The target is a sulfurtransferase TusA family protein from Sulfolobaceae: MSSEPLKTREPDDTLDVIGESCPVPEMMAGKKLRKMKAGQVLEVLTDHQPAVDVTLPSLCKNLGYPYAVFKDGDVYKFRILKVG

The starting binder is a nanobody (VHH), numbered sequentially along the chain: QVQLVESGGGLVQAGGSLRLSCAASGSTSDIQVMGWYRQAPGKQRELVAAIFIGGFTVYADSVKGRFTISRGNAKNTVYLQMNSLSVEDTAVYYCAAGTSMEVEEVYEPGGWNYWGQGTQVTVSS

In silico complex, binder last:
């Protein structure tokens, strides 16, 4: 669980919310995460800046899940590690 | 306002062990990660280890397998168990605390919101 960088690890599931605005990205990410197992990585694909800057980080903080984010073209890849 | 107080530093022979402690007090509810940095004379401050709320840990490559970061029962305390010490581990060790769950923030000193005063660790041959 503790030694692999999030940005180099392949995600276990992907959520495509490109084109969606708040609250859809964080609501659907939360729903996906509830169904996932500890140790799995969810990649959220979004082009919505407030989701990347505010609401997905807030979701991660509230859940206690570490995250990494990087941009590929016009799309952000927001990777969330489910812990515990 | 968060205050971090380190303890456990000192002089130890090469091959030996030492355990550092850091206690956080004040308004600690927003702390998401705690960790340790070190600074040797003439060098830049560098990450040693970090532990996120929930137990995810990060280690510098130079300490993997020798150092272990852990969190105390009260979650406002972190420990750094340092085994197999060498003279290259001599440095001032700083406790740090941050408010972000973003993993990459731990690698930059600017990604941390609070710093302790530091405790000296000296490893003699």
């Amino acid at each position: 669980m503790s030694s692999e960088p999030l940005k180099t690890r392949e995600p276990d599931d992907t959520l495509d919310v490109i084109g969606e605005s708040c609250p859809v990205p964080e609501m659907m990410a939360g729903k996906k995460l509830r169904k996932m197992k500890a140790g799995q990585v969810l990649e959220v694909l979004t082009d919505h800046q407030p989701a990347v800057d505010v609401t997905l980080p807030s979701l991660c903080k509230n859940l206690g899940y570490p995250y990494a984010v990087f941009k590929d073209g016009d799309v952000y890849k927001f990777r969330i590690l489910k812990v515990g | 306002q968060v205050q971090l107080v380190e303890s456990g530093g000192g002089l130890v022979q090469a091959g030996g062990s030492l355990r550092l402690s850091c206690a956080a007090s004040g308004s600690t509810s927003d702390i998401q990660v705690m960790g340790w940095y070190r600074q040797a004379p003439g060098k830049q401050r560098e990450l040693v280890a970090a532990i996120f709320i929930g137990g995810f840990t990060v280690y510098a490559d130079s300490v993997k397998g020798r150092f272990t970061i852990s969190r105390g029962n009260a979650k406002n305390t972190v420990y750094l168990q340092m085994n197999s010490l060498s003279v290259e581990d001599t440095a001032v060790y700083y406790c740090a605390a941050g408010t972000s769950m973003e993993v990459e923030e731990v690698y930059e000193p600017g990604g941390w919101n609070y710093w302790g005063q530091g405790t000296q660790v000296t490893v003699s041959s």

All the structures and binding outcomes below were computed, and none was measured.

## Mutant 1: F56L

Against the starting design, F56L was predicted to underperform by a wide margin. F56, in the binder's CDR2, had rested against target S2, P66 and L81, and with leucine there the nanobody could not be placed reliably on the target. Leucine is still hydrophobic, so this patch may have needed the size or flat face of the ring as well. The starting design stayed.

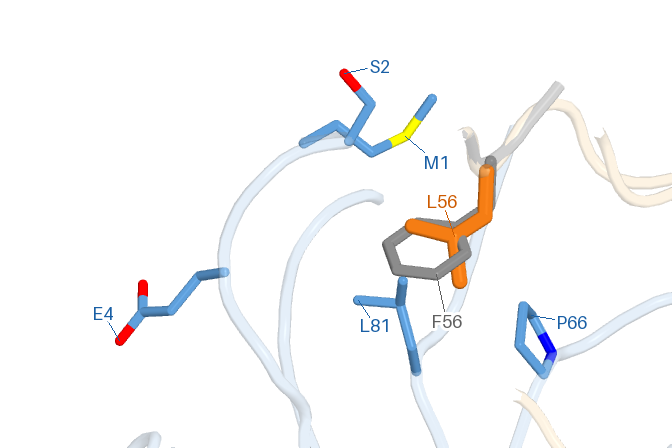
F56L laid onto the earlier pose near target S2, P66 and L81, with the old side chain gray, the new one orange and target residues blue. The close-ups each come from a single predicted structure, whose polar contacts are dashed; some don't hold up in repeat predictions, and the text doesn't count them.

## Mutant 2: F56H

With F56H installed, the nanobody was expected to be a far poorer binder than the start. Again no trustworthy complex emerged to show what became of the contacts with target S2, P66 and L81. Histidine offers a flat ring, but a smaller and more polar one, which probably suited the greasy proline and leucine poorly. F56 was kept.

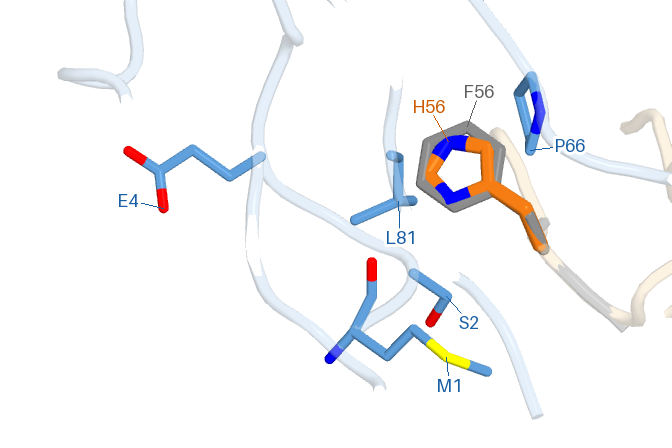
F56H laid onto the earlier pose, beside target S2, P66 and L81.

## Mutant 3: E102S

The model estimated that E102S, in CDR3, boosted binding over the start. Serine lay against target Y67, as glutamate had. The difference appeared further along the loop, where binder E104 gained contact with target A68 and a hydrogen bond to the backbone of target V69. Removing a negative charge may have let this acidic loop settle along the target strand. This became the best design so far.

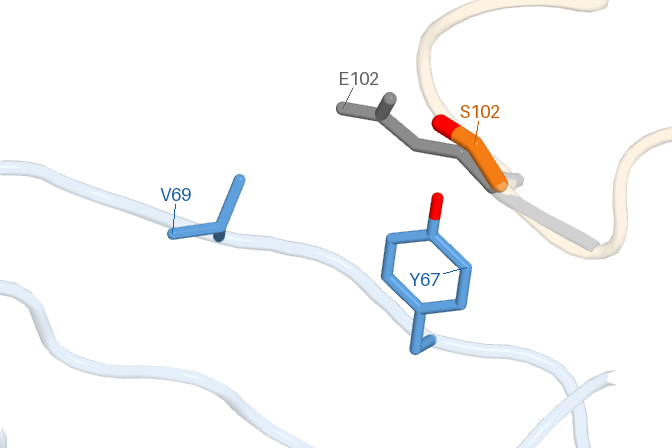
E102S with target Y67 and V69.

## Mutant 4: Y107L

With Y107L in place, predicted binding fell below that of the E102S design. In that design, Y107 of CDR3 leaned on target K7 and hydrogen-bonded to it, whereas leucine only grazed target M1 and S3. A leucine side chain is shorter and cannot form a hydrogen bond, either of which could explain the loss. The change was dropped.

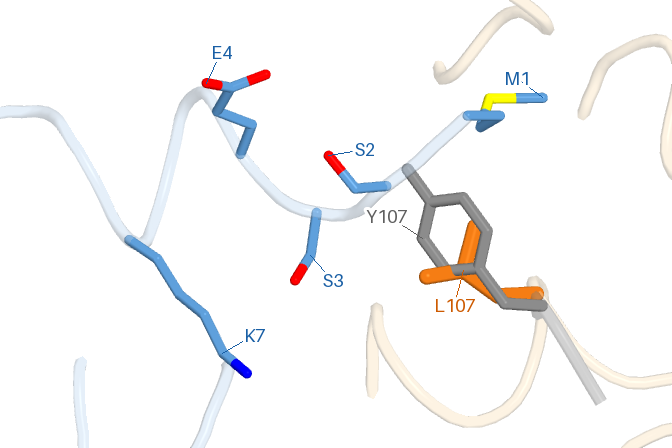
Y107L with target M1, S3 and K7.

## Mutant 5: Q32E and F56E

For Q32E together with F56E, the computed call was binding sharply down from the best design so far. Binder Q32, in CDR1, had touched target K61, while F56 now covered target P5, P66 and L81. The mutant had no dependable binding position. A carboxylate on that nonpolar patch would be costly, in keeping with the earlier F56 results, but the effect of Q32E could not be separated out. Neither change was kept.

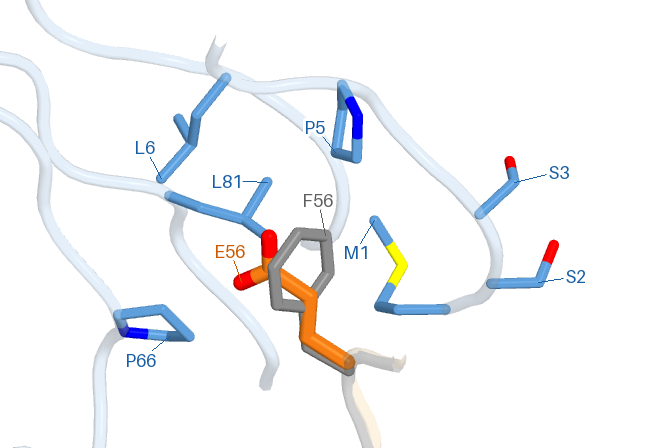
F56E laid onto the earlier pose, near target P5, P66 and L81.

## Mutant 6: Q32K and V103I

If Q32K and V103I were made, the model suggested, binding would probably improve on the E102S design. K32 lay against target K61 as glutamine had. In CDR3, I103 kept valine's contacts with target L6 and Y67, including the main-chain hydrogen bond to Y67, and also reached P66. Binder I53 picked up contact with target G64.

Isoleucine's extra carbon may have filled the space better while preserving the beta-branched shape that favors an extended backbone, though neither change was tested alone. Both joined E102S in the best design so far.

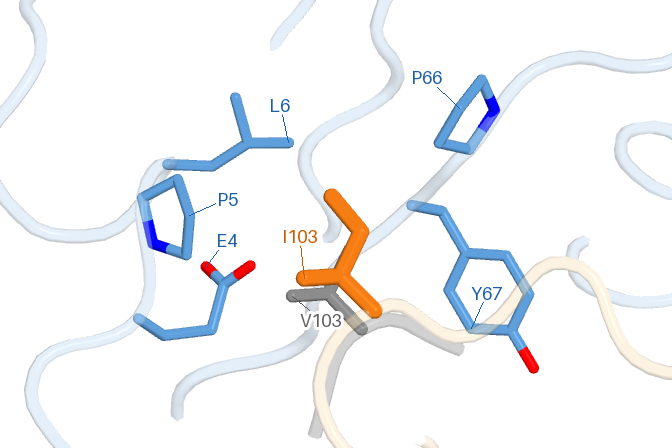
V103I with target L6, P66 and Y67.

## Mutant 7: K32Q and I103F

Set against the best design so far, the pair K32Q and I103F was predicted to underperform badly. Binder K32 had met target K61, and I103 had fitted against target L6, P66 and Y67, but the mutant could not be positioned with any certainty. Since earlier designs had accommodated Q32, the likelier cause was a phenylalanine too bulky for position 103, although this was not isolated. K32 and I103 stayed.

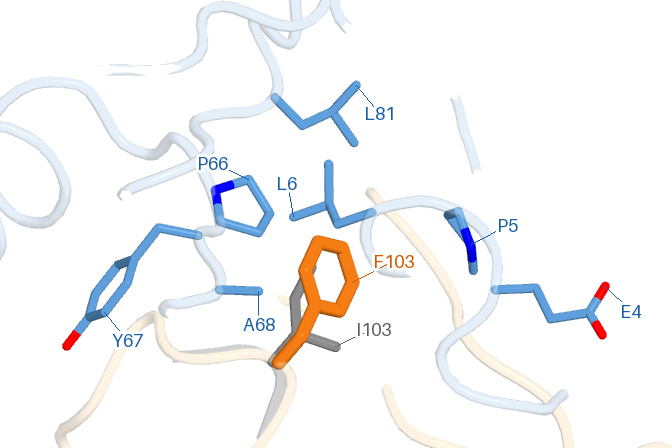
I103F with target L6, P66, Y67 and L81.

## Mutant 8: K32V and S102Y

Carrying K32V and S102Y, the nanobody was modelled as a weaker binder than the best design so far. V32 hardly reached target K61, while Y102 kept contact with target Y67 and added A68. Elsewhere, binder F56 lost target P5, and binder E104 lost both target A68 and its hydrogen bond to V69. The tyrosine may have crowded E104 off the strand, but the shorter side chain at 32 could also have contributed. Both changes were discarded.

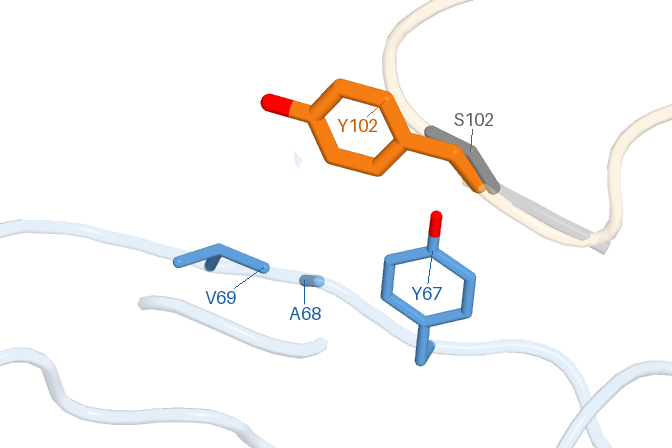
S102Y with target Y67, A68 and V69.

## Mutant 9: F52Q

By the model's estimate, F52Q greatly diminished binding relative to the best design so far. F52, in CDR2, had sat against target P66, and without it no convincing complex was found. Aromatic rings pair well with proline rings, and a flexible, polar glutamine was probably a poor substitute for that surface. F52 was retained.

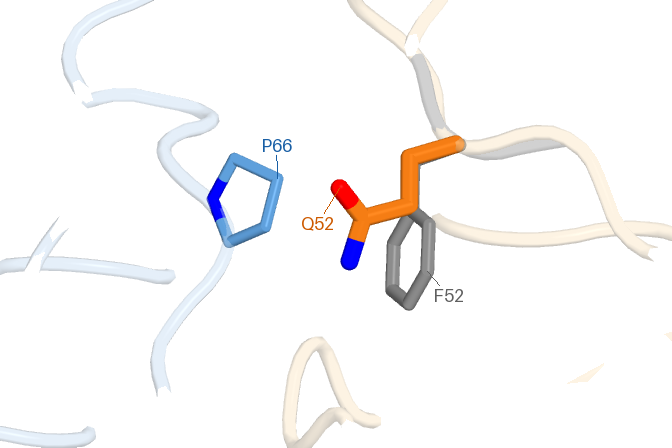
F52Q laid onto the earlier pose, next to target P66.

## Mutant 10: I53V

With I53V in CDR2, computed binding stayed about level with the best design so far. Isoleucine had rested on target G64, and the shorter valine only brushed it. That contact therefore seemed to contribute little, a reminder that a residue can touch the target without carrying much of the interface. With nothing gained, I53 stayed.

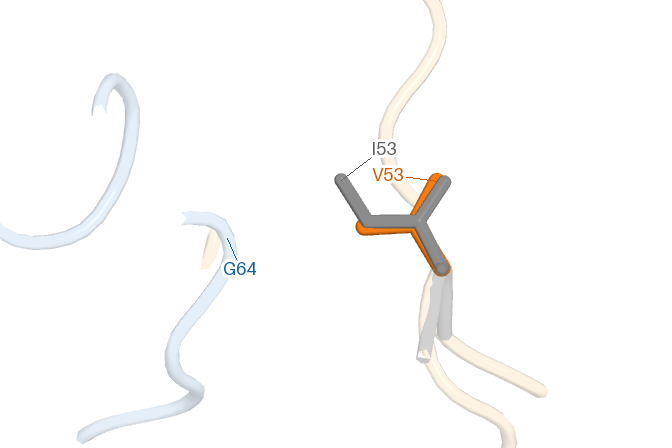
I53V with target G64.

## Mutant 11: T99E

The prediction for T99E was binding far down from the best design so far. T99, in CDR3, had hydrogen-bonded through its backbone to target K61, and the mutant gave no reliable arrangement of the two proteins. Glutamate has the same backbone and might even seem a good partner for lysine, so that contact alone did not explain the result. Perhaps the compact threonine helped shape the loop. It was kept.

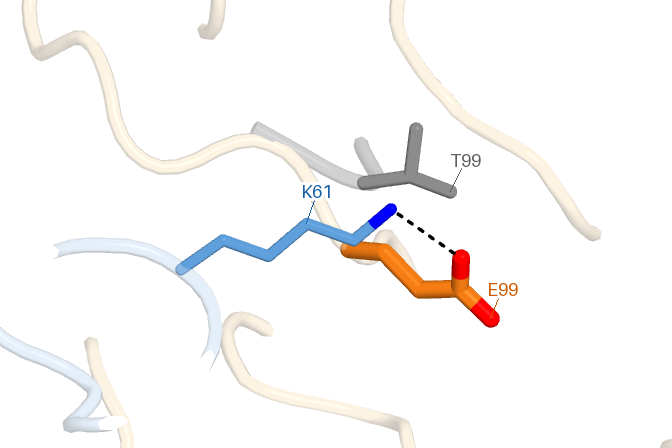
T99E with target K61.

## Mutant 12: M101L

Were M101L made in the best design so far, binding would be expected to suffer severely. M101, in CDR3, had spread across target C60, K61, G64, Y65, P66 and Y67, with a main-chain hydrogen bond to Y67. Leucine kept that bond but lost C60 and P66. Target K61 also lost its salt bridge with binder D30 and its hydrogen bond with binder T99, while binder Y107 gained contact with target M1.

Methionine's slim, unbranched chain apparently fitted between the target's helix and strand in a way that forked leucine could not. The change was rejected.

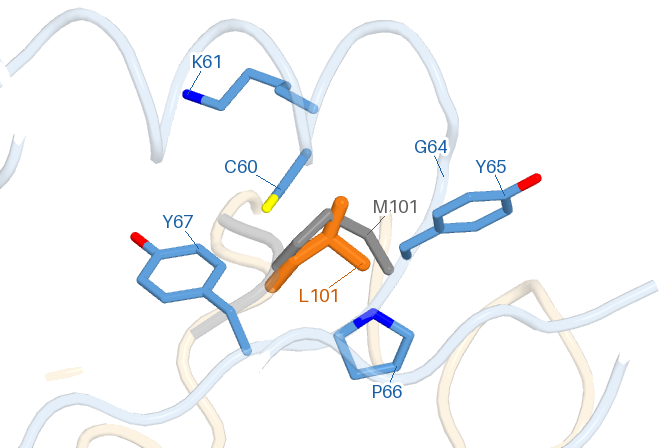
M101L with target C60, K61, G64, Y65, P66 and Y67.

## Mutant 13: S102D

Compared with the best design so far, S102D underperformed in the prediction. Aspartate still touched target Y67, but binder E104 gave up target A68 and the V69 backbone for a salt bridge with target K7, and binder F56 lost target P5. This resembled the starting design, which also had an acid at 102. A negative charge there seemed to steer E104 away from the strand, and the salt bridge evidently did not compensate. S102 stayed.

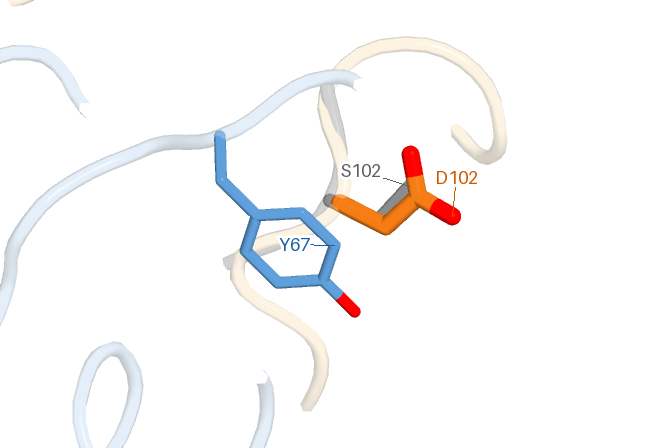
S102D with target Y67.

## Mutant 14: E104Q

With E104Q installed in CDR3, the nanobody was predicted to be a better binder than the best design so far. Glutamine kept the contact with target A68 and the hydrogen bond to the V69 backbone, and added contact with target E4. Replacing the carboxylate with a neutral amide of similar size plausibly removed repulsion from that target glutamate. E104Q was carried forward, making this the best design so far.

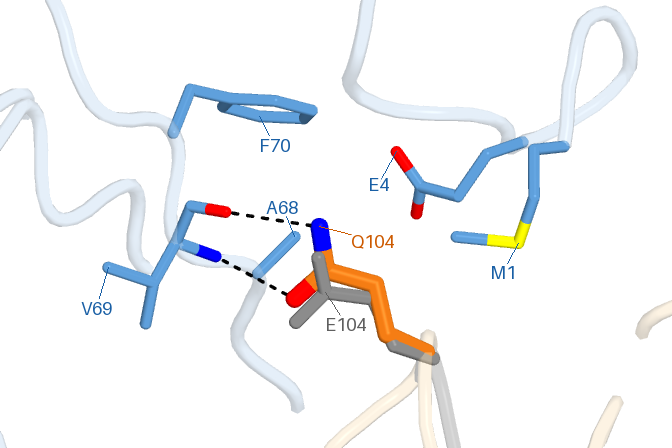
E104Q with target E4, A68 and V69.

## Mutant 15: M101A and Q104E

The model estimated that M101A with Q104E cut binding steeply from the E104Q design. Alanine retained target C60 and Y67, including the main-chain bond, but lost K61, G64, Y65 and P66. Binder E104 only skimmed target K7 and V69. Binder D30 and T99 lost their links to target K61, and I53 left target G64, although binder K32 gained a hydrogen bond to the K61 backbone.

Q104E undid a predicted gain, and shrinking M101 probably left a gap, but their shares of the loss were unclear. Neither was kept.

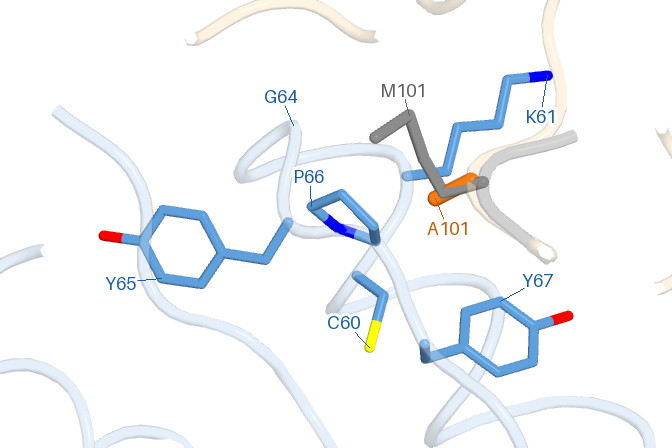
M101A with target C60, K61, P66 and Y67.

## Mutant 16: Y107H

With Y107H in place, modelled binding fell far below the best design so far. By this stage binder Y107 lay against target M1 and E4. Histidine made only glancing contact with target S2, S3 and P5, and the salt bridge from binder D30 to target K61 disappeared. Taken with Y107L, this suggested that tyrosine's reach or its hydroxyl mattered for engaging the target's N-terminal segment. Y107 stayed.

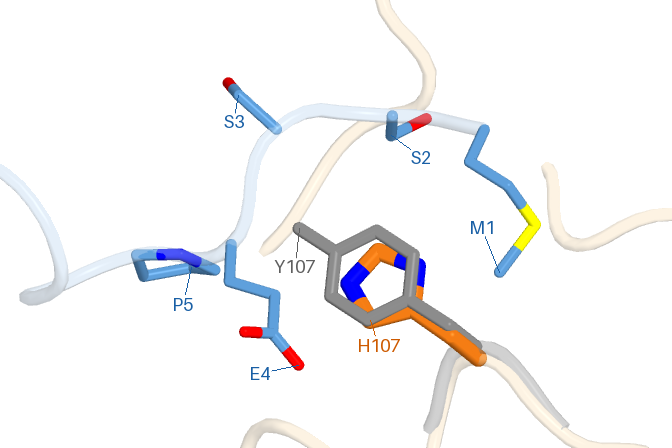
Y107H with target M1, S2, S3, E4 and P5.

## Mutant 17: S102N

For S102N, the computed call was binding roughly flat against the best design so far. Asparagine touched target Y67 just as serine had. Since it is close to aspartate in size, charge looked like the problem with S102D, with the caveat that binder position 104 had changed between those tests. S102 was retained.

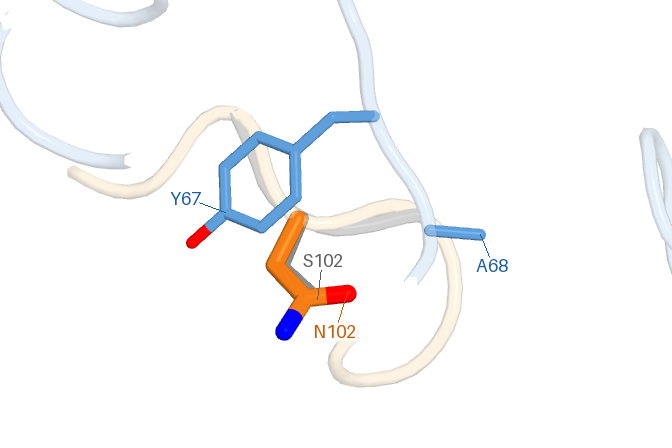
S102N with target Y67 and A68.

## Mutant 18: T99Q and Q104W

If T99Q and Q104W were made in the best design so far, the model indicated, binding would probably be badly compromised. Q99 lost the backbone hydrogen bond to target K61 and scarcely met that residue. W104 kept target A68 and the bond to V69, and exchanged target E4 for K7 and F70. The nanobody also shifted, pulling its F56 off target P5 and its I103 off P5 and P66. Either the bulky tryptophan or the loss of threonine could have caused the shift, and neither change was adopted.

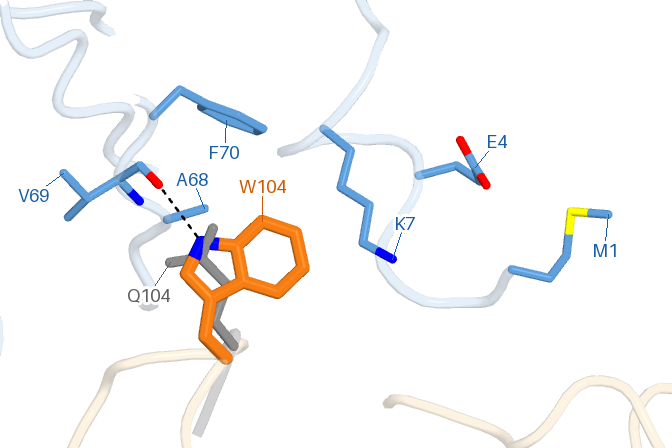
Q104W with target E4, K7, A68, V69 and F70.

## The final design and what the target favors

The best design overall was mutant 14, carrying Q32K, E102S, V103I and E104Q. It had a confidently modelled interface and was predicted to bind far better than the start.

Final sequence: QVQLVESGGGLVQAGGSLRLSCAASGSTSDIKVMGWYRQAPGKQRELVAAIFIGGFTVYADSVKGRFTISRGNAKNTVYLQMNSLSVEDTAVYYCAAGTSMSIQEVYEPGGWNYWGQGTQVTVSS

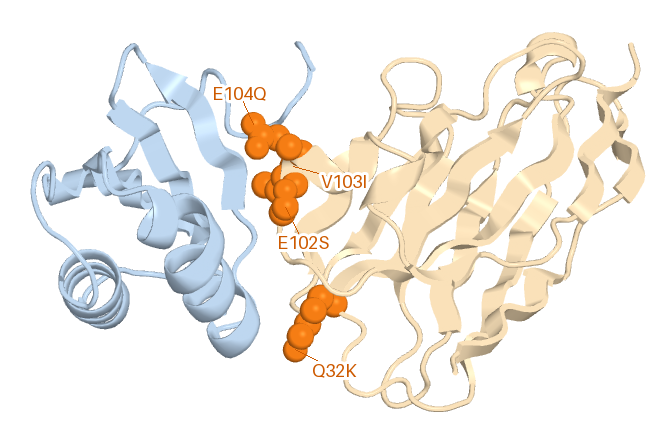
The whole final complex, with the target pale blue, the binder pale orange and the side chains that differ from the start as orange spheres.

The predictions favored a close hydrophobic fit around target P66. In CDR2 that meant phenylalanine at both 52 and 56. In CDR3 it meant methionine at 101 and a medium, beta-branched residue at 103, both hydrogen-bonded through the main chain to target Y67. The best design had isoleucine at 103, though its gain was only seen together with Q32K.

Around that core, the model preferred serine or asparagine at binder position 102, neutral glutamine at 104 against target A68 and V69, and tyrosine at 107 by the target's N-terminal segment. Binder D30 and T99 held target K61, and their links to it were lost in several of the poorest mutants. Binder position 53 accepted either isoleucine or valine.

The predictions argued against acids at binder positions 102 and 104, long polar replacements for T99, and smaller substitutes for F52, F56 or Y107. Large aromatics at 102 to 104 also looked unfavorable, although each was tested only alongside another change. Even conservative swaps such as F56L and M101L carried large predicted costs, so the core appeared to need the particular shapes of these side chains as well as their hydrophobicity.